The target is a UPF0033 domain-containing protein from Geoglobus, or possibly one domain of it.

Target sequence: MRVIDLRGQKCMNHILKLEKEFRDAGEVFAAITDDESAIYDIPVWASSKGIEILEIRREGGLLKFLMRK

Starting nanobody (VHH), numbered sequentially along the chain: QVQLQESGGGLVQAGGSLRLSCAASGRTSGIIVTGWFRKAPGKEREFVAAITVRRGSTYYADSVKGRFAFSRDNAKNTVYLQMNSLKPEDTAVYYCVAKALIRLDDTIFRLYNYWGQGTQVTVSS

Backbone model:
């Protein structure tokens, strides 16, 4: 399973990186980020792509999104 | 639970306008995103627009940008979609969707989608 690392990206930059890299990911993939605003932005992005968010984990300062195309 | 009630659909000539409403009730405090999808016969369900609860950031599908606009009334837990310059291609059942974040434990959240019943929009040429 591919894990897309968005750490160090802020706001729309994490969406831009996600947009660039998700197409090469498999049917199930994950993204990790240290930006709390992602809890709002990634779900909207996923909806626009028809991507399902299966689970969200918060551990320390990180959010991990498990997704299916 | 969250209940969503759409209204404002109908029949309109090409070039006309409609305003859709989506009123949310129930346990609305967990909602992080409200949006609209549409389903036309013979097509897959399509994302139309969304608005984030916290910042009010709006997102639109390319096919509707510049023609559709969100607004909201937080006191009524209601969002609106103003649809202008309507085209026959916009004909569909429009569904309101709310995404709610539900904590399962200290570290795990689940994102739940709540769907309205749908409102028909028909654009005649």
């Amino acid at each position: 399973m591919r894990v897309i690392d968005l750490r160090g990206q802020k706001c729309m930059n994490h969406i831009l990186k996600l947009e660039k890299e998700f197409r090469d990911a498999g049917e199930v993939f994950a993204a990790i980020t240290d930006d709390e605003s992602a809890i709002y932005d990634i779900p909207v992005w996923a909806s626009s792509k028809g991507i399902e968010i299966l689970e969200i984990r918060r551990e320390g300062g990180l959010l991990k999104f498990l997704m299916r195309k | 639970q969250v209940q969503l009630q759409e209204s404002g659909g109908g029949l309109v000539q090409a070039g006309g306008s409609l305003r859709l409403s989506c009123a949310a009730s129930g346990r609305t405090s967990g909602i992080i995103v409200t949006g609209w999808f549409r389903k036309a016969p013979g097509k897959e369900r399509e994302f139309v627009a969304a608005i984030t609860v916290r910042r009010g950031s709006t997102y639109y599908a390319d096919s509707v940008k510049g023609r559709f606009a969100f607004s909201r009334d937080n006191a009524k837990n209601t969002v609106y979609l103003q649809m202008n310059s309507l085209k026959p291609e916009d004909t569909a059942v429009y569904y309101c969707v709310a995404k709610a974040l539900i904590r399962l434990d200290d570290t795990i959240f689940r994102l739940y989608n709540y769907w309205g019943q749908g409102t028909q929009v028909t654009v005649s040429s």

Every structure and every effect on binding described here is a computer prediction, not a measurement.

What happens when the nanobody takes the replacements K99H and F109V? Both are in CDR3, where K99 hydrogen-bonds to target S47, and F109 pairs its backbone with target I56 while lying against target R58. Predicted binding is reduced, and the starting design remains the running best. The model cannot place this mutant reliably. Losing lysine's reach or the aromatic ring could be responsible.

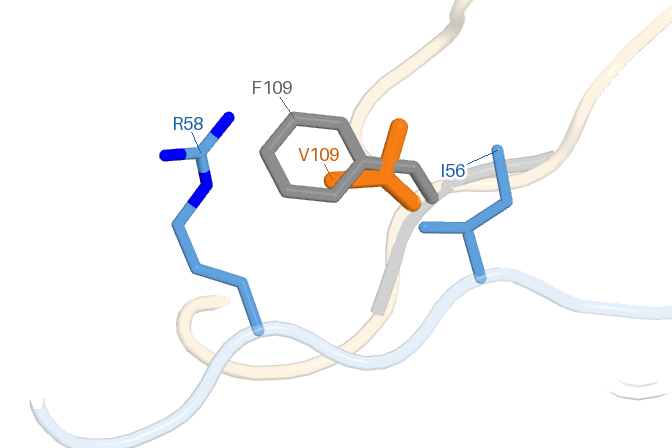
F109V beside target I56 and R58, with the old side chain in gray, the new one in orange and target residues in blue. In every panel, a dashed line is a polar contact in that particular model; the description keeps to bonds found in a majority of the models.

What about D105R and I108V, also in CDR3? D105 has no lasting contact with the target, while I108 rests on the target's strand at E55 and R57. The pair is expected to enhance affinity greatly and becomes the running best. V108 keeps the same partners, and R105 finds no steady one. Nearby, binder T107 gains contact with target R58 and a hydrogen bond to target E59, and binder L111 reaches target I56. The loop may sit more snugly, though neither replacement can be credited alone.

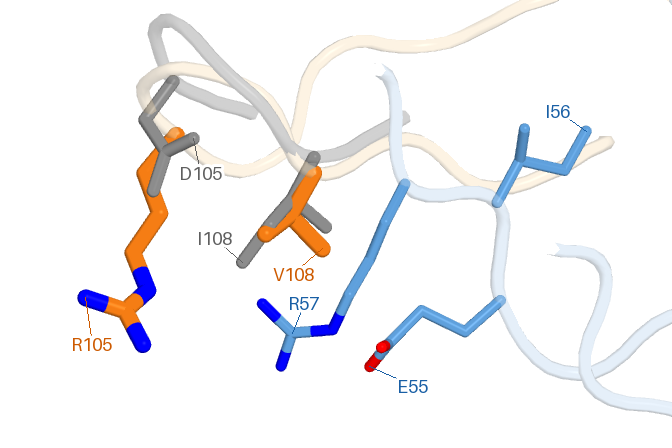
I108V and D105R, with target E55, I56 and R57.

How does the design respond to Y59Q and L111I? Y59, in CDR2, hydrogen-bonds to D41 and covers V44 on a target helix. L111, in CDR3, sits against target P43, I53 and I56. Predicted binding is essentially unchanged, so neither is kept. Q59 gives up the hydrogen bond but touches target V44 and S48, and I111 retains leucine's partners. The hydrophobic patch seems to accept either isomer.

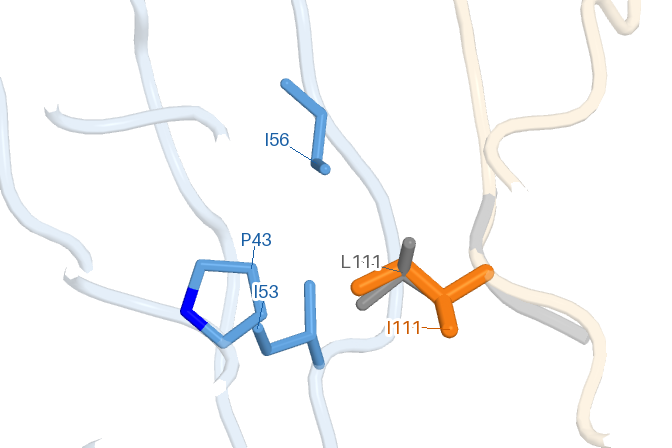
L111I, with target P43, I53 and I56.

What comes of V33Y with T107G? V33, in CDR1, touches target V44. T107 contacts target R58 and E59, hydrogen-bonding to the backbone of the first and also to the second. The combination is computed to be favorable and is carried forward. Y33 spans target P43 and V44 and hydrogen-bonds to target S47, while G107 keeps only the backbone bond. Broader coverage of the helix may help, as may a more flexible loop.

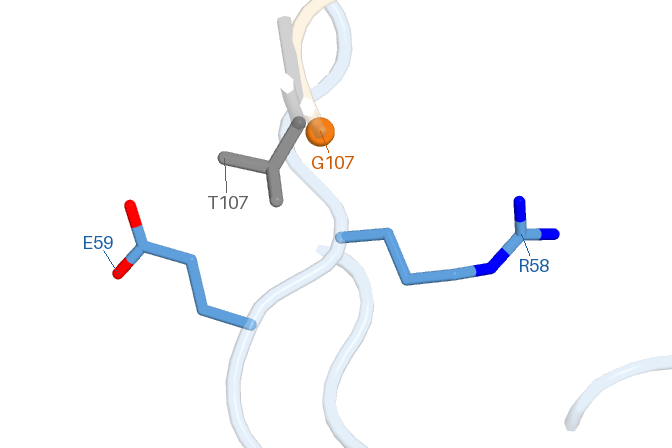
T107G, with target R58 and E59.

Do G30S and F109Y make a difference? G30, in CDR1, makes no regular contact, and F109 still engages target I56 and R58. The mutant is about as likely to bind, by the model, and the running best stands. S30 stays clear of the target. Y109 preserves the backbone bond to I56, which needs no particular side chain, but no longer leans on R58.

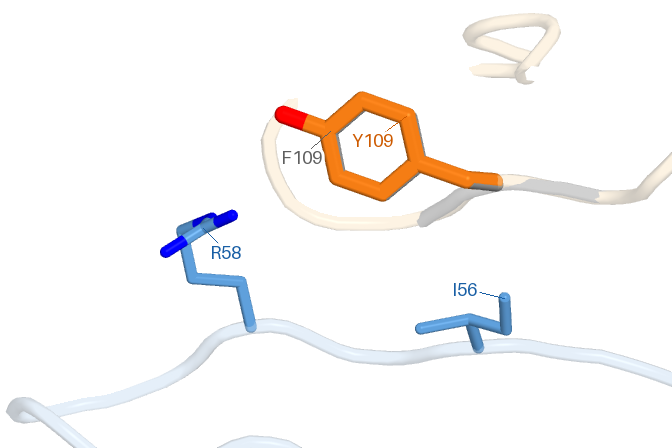
F109Y, with target I56 and R58.

And if F109Y is paired with T58I? The binder's T58, in CDR2, has no stable target contact, and F109 is as before. This mutant is expected to bind better and becomes the running best. Binder I58 remains out of contact, while Y109 keeps its backbone bond and lies against both target I56 and R58. Since the same tyrosine brought no gain alongside G30S, T58I may contribute indirectly, but the contacts do not show how.

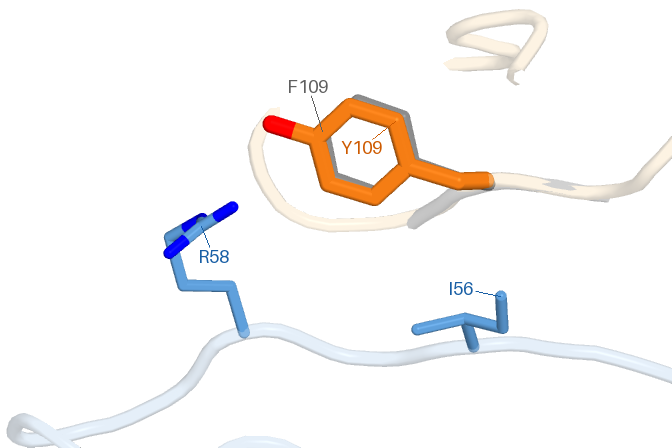
F109Y in the T58I mutant, with target I56 and R58.

What do Y59L and V108P do? Y59 contacts target D41 and V44, and V108 meets target E55 and R57. They are computed to be strongly unfavorable and are dropped. No dependable complex emerges. Proline lacks a backbone NH and restricts the chain's shape, so it could distort the stretch that pairs with the target's strand, though Y59L may share the blame.

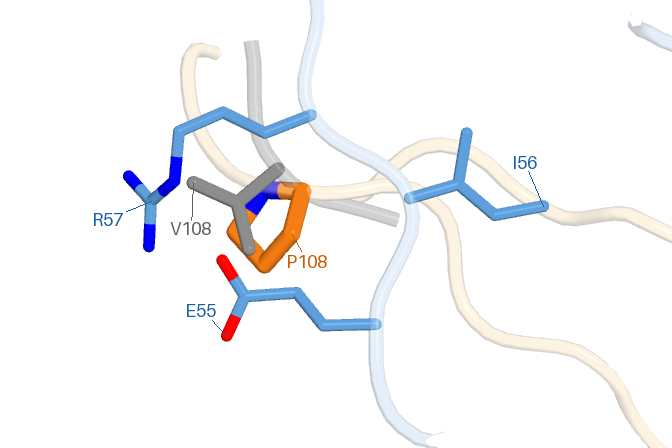
V108P, with target E55, I56 and R57.

How do I32L and Y33I fare in CDR1? I32 touches target Y40 and P43, and Y33 covers target P43 and V44 while bonding to target S47. Predicted binding is reduced, and the running best is retained. L32 holds Y40 but loses P43, and I33 keeps the nonpolar contacts without the hydrogen bond. A poorer fit to the helix is plausible, but the two effects cannot be separated.

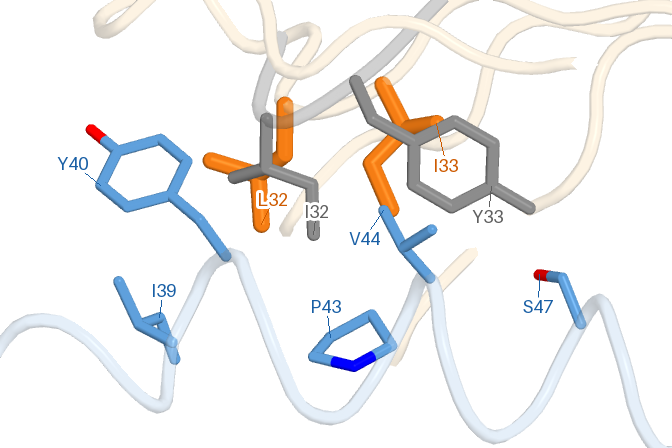
Y33I and I32L, with target I39, Y40, P43, V44 and S47.

What follows from making R54D, R105Y, G107S and L111Y together? R54, in CDR2, lies against target Y40, and R105 now sits near the like-charged target R57. G107 bonds to the backbone of target R58, and L111 occupies the patch of target P43, I53 and I56. The set is expected to hurt badly and is discarded. The binder's position becomes uncertain. Aspartate near acidic target D41, or a bulky tyrosine in the patch, might outweigh any relief of charge repulsion.

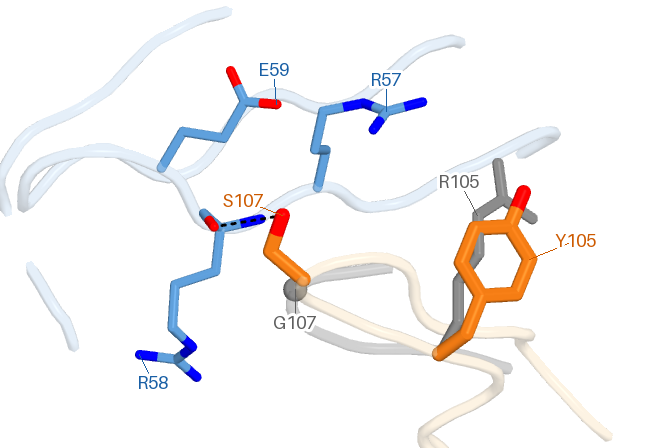
G107S and R105Y, with target R57, R58 and E59.

Where do Y59E and L111F lead? Y59 reaches target D41 and V44, and L111 fills that same hydrophobic patch. The mutant is far less likely to bind, by the model, so it is set aside. It has no trustworthy docked structure. Glutamate could be repelled by D41, and a rigid ring may not fit where leucine and isoleucine do.

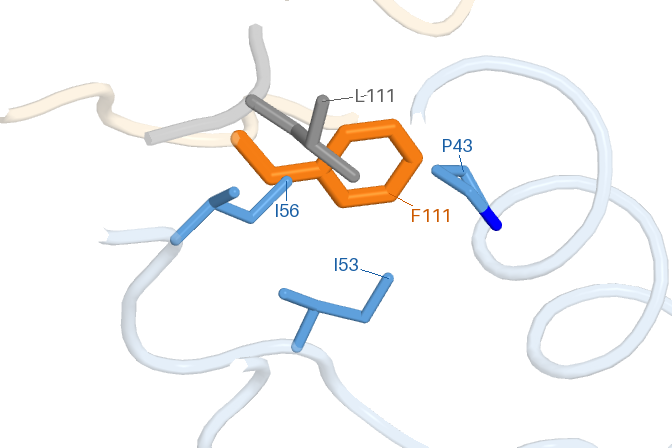
L111F, with target P43, I53 and I56.

What is the effect of Y59G with V108W? These replace the tyrosine over target D41 and V44 and the valine beside target E55 and R57. Predicted binding falls sharply, leaving the running best in place. The model settles on no clear arrangement. Glycine would leave the helix less covered, while tryptophan may crowd the strand.

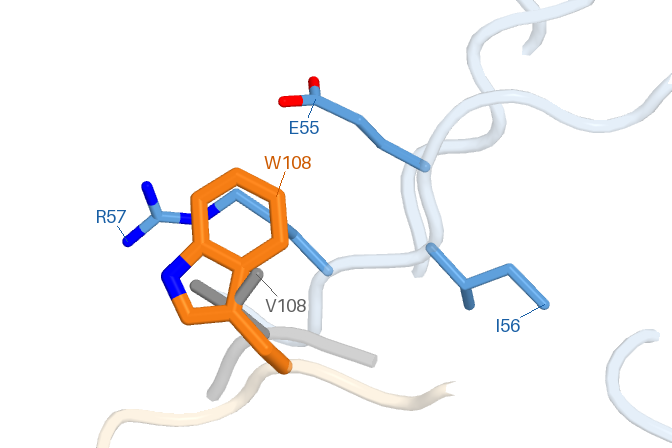
V108W, with target E55, I56 and R57.

How about V53T and Y59D, both in CDR2? V53 only grazes target Y40, whereas Y59 has its contacts with target D41 and V44. The pair is expected to reduce affinity greatly and is not kept. The binding geometry is again unresolved. Since V53T is a modest change at the margin, the likelier cause is a short, acidic side chain at 59 facing D41.

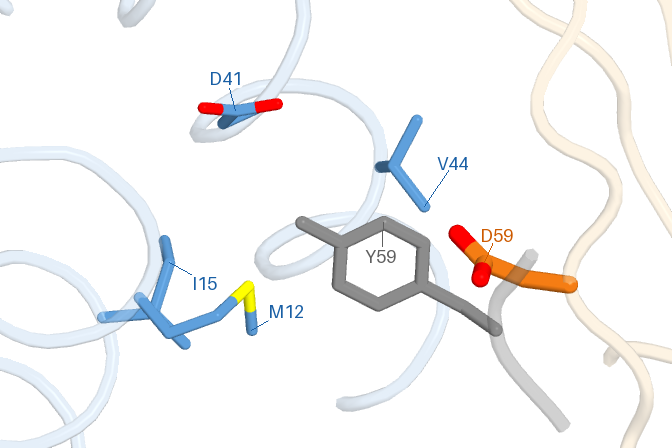
Y59D, with target M12, I15, D41 and V44.

What happens with G107A and Y109V? G107 and Y109 make backbone bonds to target R58 and I56, respectively, and the tyrosine also lies against both. The result is computed to be very unfavorable, and the running best holds. These contacts all survive, but across the interface binder Y33 loses target P43, and binder T52 moves from target Y40 to V44. The smaller residue at 109 or the added methyl at 107 may shift the binder, though the local contacts do not explain so large a drop.

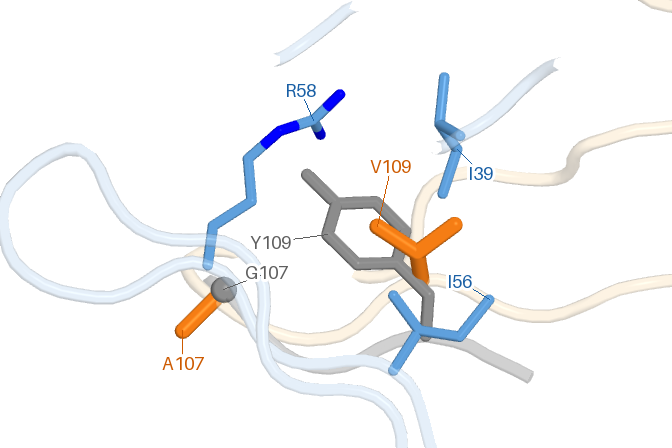
Y109V and G107A, with target I39, I56 and R58.

And what of K99L with Y109H? K99 by now only brushes target S47, while Y109 engages target I56 and R58. Predicted binding is much reduced, so both are dropped. L99 just reaches target P43. H109 keeps the backbone bond and the contact with I56 but trades R58 for target I39, and binder Y33 and T52 shift much as in the previous mutant. A smaller, more polar ring may seat the loop less well, although K99L could also matter.

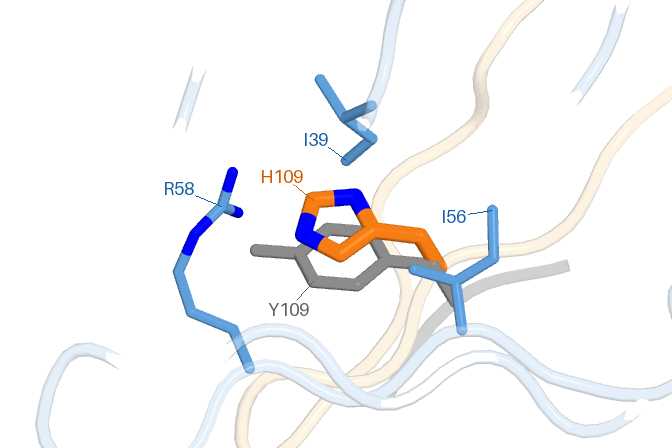
Y109H, with target I39, I56 and R58.

What do Y109G and L111E bring? Between them, the old side chains cover target P43, I53, I56 and R58. The replacements are expected to hurt severely and are not adopted. G109 retains only its backbone bond, E111 touches only I53, and binder V108 loses target R57. Removing a ring and putting a charge on a nonpolar patch probably strips away hydrophobic contact that backbone pairing cannot make up for.

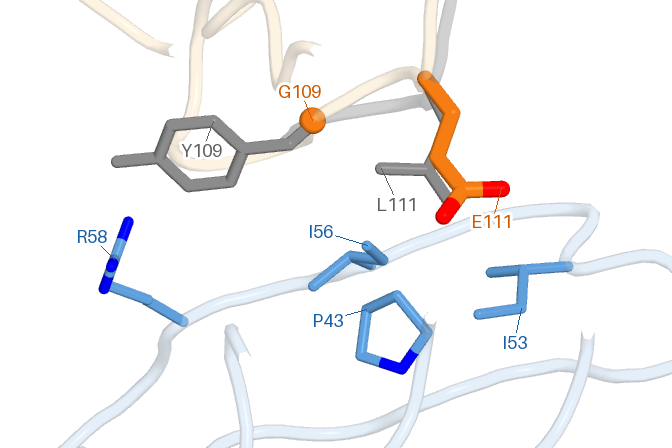
L111E and Y109G, with target P43, I53, I56 and R58.

How does the binder take A50D and Y59N? A50, in CDR2, lightly touches target V44, next to where Y59 meets target V44 and D41. The model makes this mutant much less likely to bind, and the running best stays. Neither new residue holds a steady contact, and binder Y33 loses its grip on target P43, V44 and S47. Short polar groups, one of them charged, probably make poor neighbors for V44.

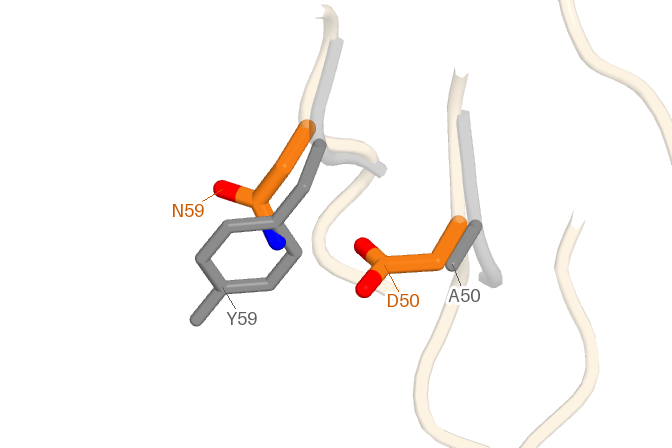
Y59N and A50D, with the old binder laid onto the new pose and no target residue close enough to be drawn.

What results from Y33V, T52S, S57T and A100D? Y33 contacts target P43, V44 and S47. In CDR2, T52 rests on target Y40 and S57 skims target D41, while A100 in CDR3 has no regular partner. Predicted binding is improved, making this the running best. V33 keeps P43 and V44, and S52 hydrogen-bonds to the backbone of Y40 and touches V44. T57 grazes V44, and D100 has no steady contact. Binder R55 now meets Y40, and binder Y59 gains target W45 and S48 while losing its bond to D41. CDR2 seems to resettle on the helix, and the hydrogen bonds from Y33 and Y59 appear dispensable here, but no single replacement can claim the gain.

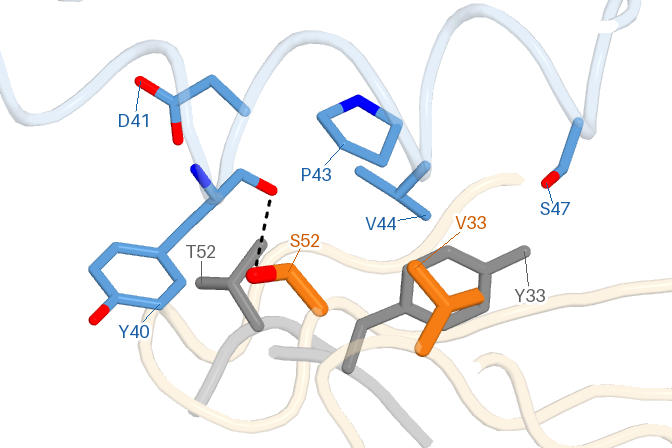
Y33V and T52S, with target Y40, D41, P43, V44 and S47.

That mutant is the best overall, with a confidently modelled interface and far better predicted binding than the start. It carries T52S, S57T, T58I, A100D, D105R, T107G, I108V and F109Y, with position 33 back to valine.

Final sequence: QVQLQESGGGLVQAGGSLRLSCAASGRTSGIIVTGWFRKAPGKEREFVAAISVRRGTIYYADSVKGRFAFSRDNAKNTVYLQMNSLKPEDTAVYYCVAKDLIRLRDGVYRLYNYWGQGTQVTVSS

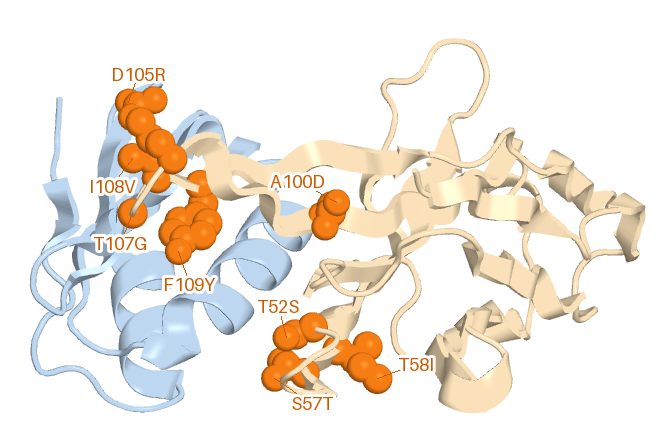
The whole final complex, with the target in pale blue, the binder in pale orange and side chains that differ from the start as orange spheres.

The predictions favor a binder that grips two neighboring surfaces of this target. On the strand, CDR3 pairs its backbone with target R58 and I56 through positions 107 and 109. The preferred side chains are glycine at 107, a compact valine at 108, tyrosine or phenylalanine at 109, and leucine or isoleucine at 111 for the patch around target P43 and I53.

On the helix, the predictions favor nonpolar cover for target Y40, P43 and V44 from binder I32 and V33, with binder L101 on target I39 and framework F47 on target S47 and S48. Binder S52 supplies a small hydrogen-bonding group, R54 and R55 lie against target Y40, and R55 forms a salt bridge with target D41. Tyrosine suits position 59, though glutamine is tolerated.

The replacements to avoid, all judged in combinations, are acidic residues at 50, 54 or 59, small residues at 59 or 109, leucine at 59, histidine at 109, proline or tryptophan at 108, and aromatic or acidic residues at 111. Mutants that replace K99 also fare worse in the model.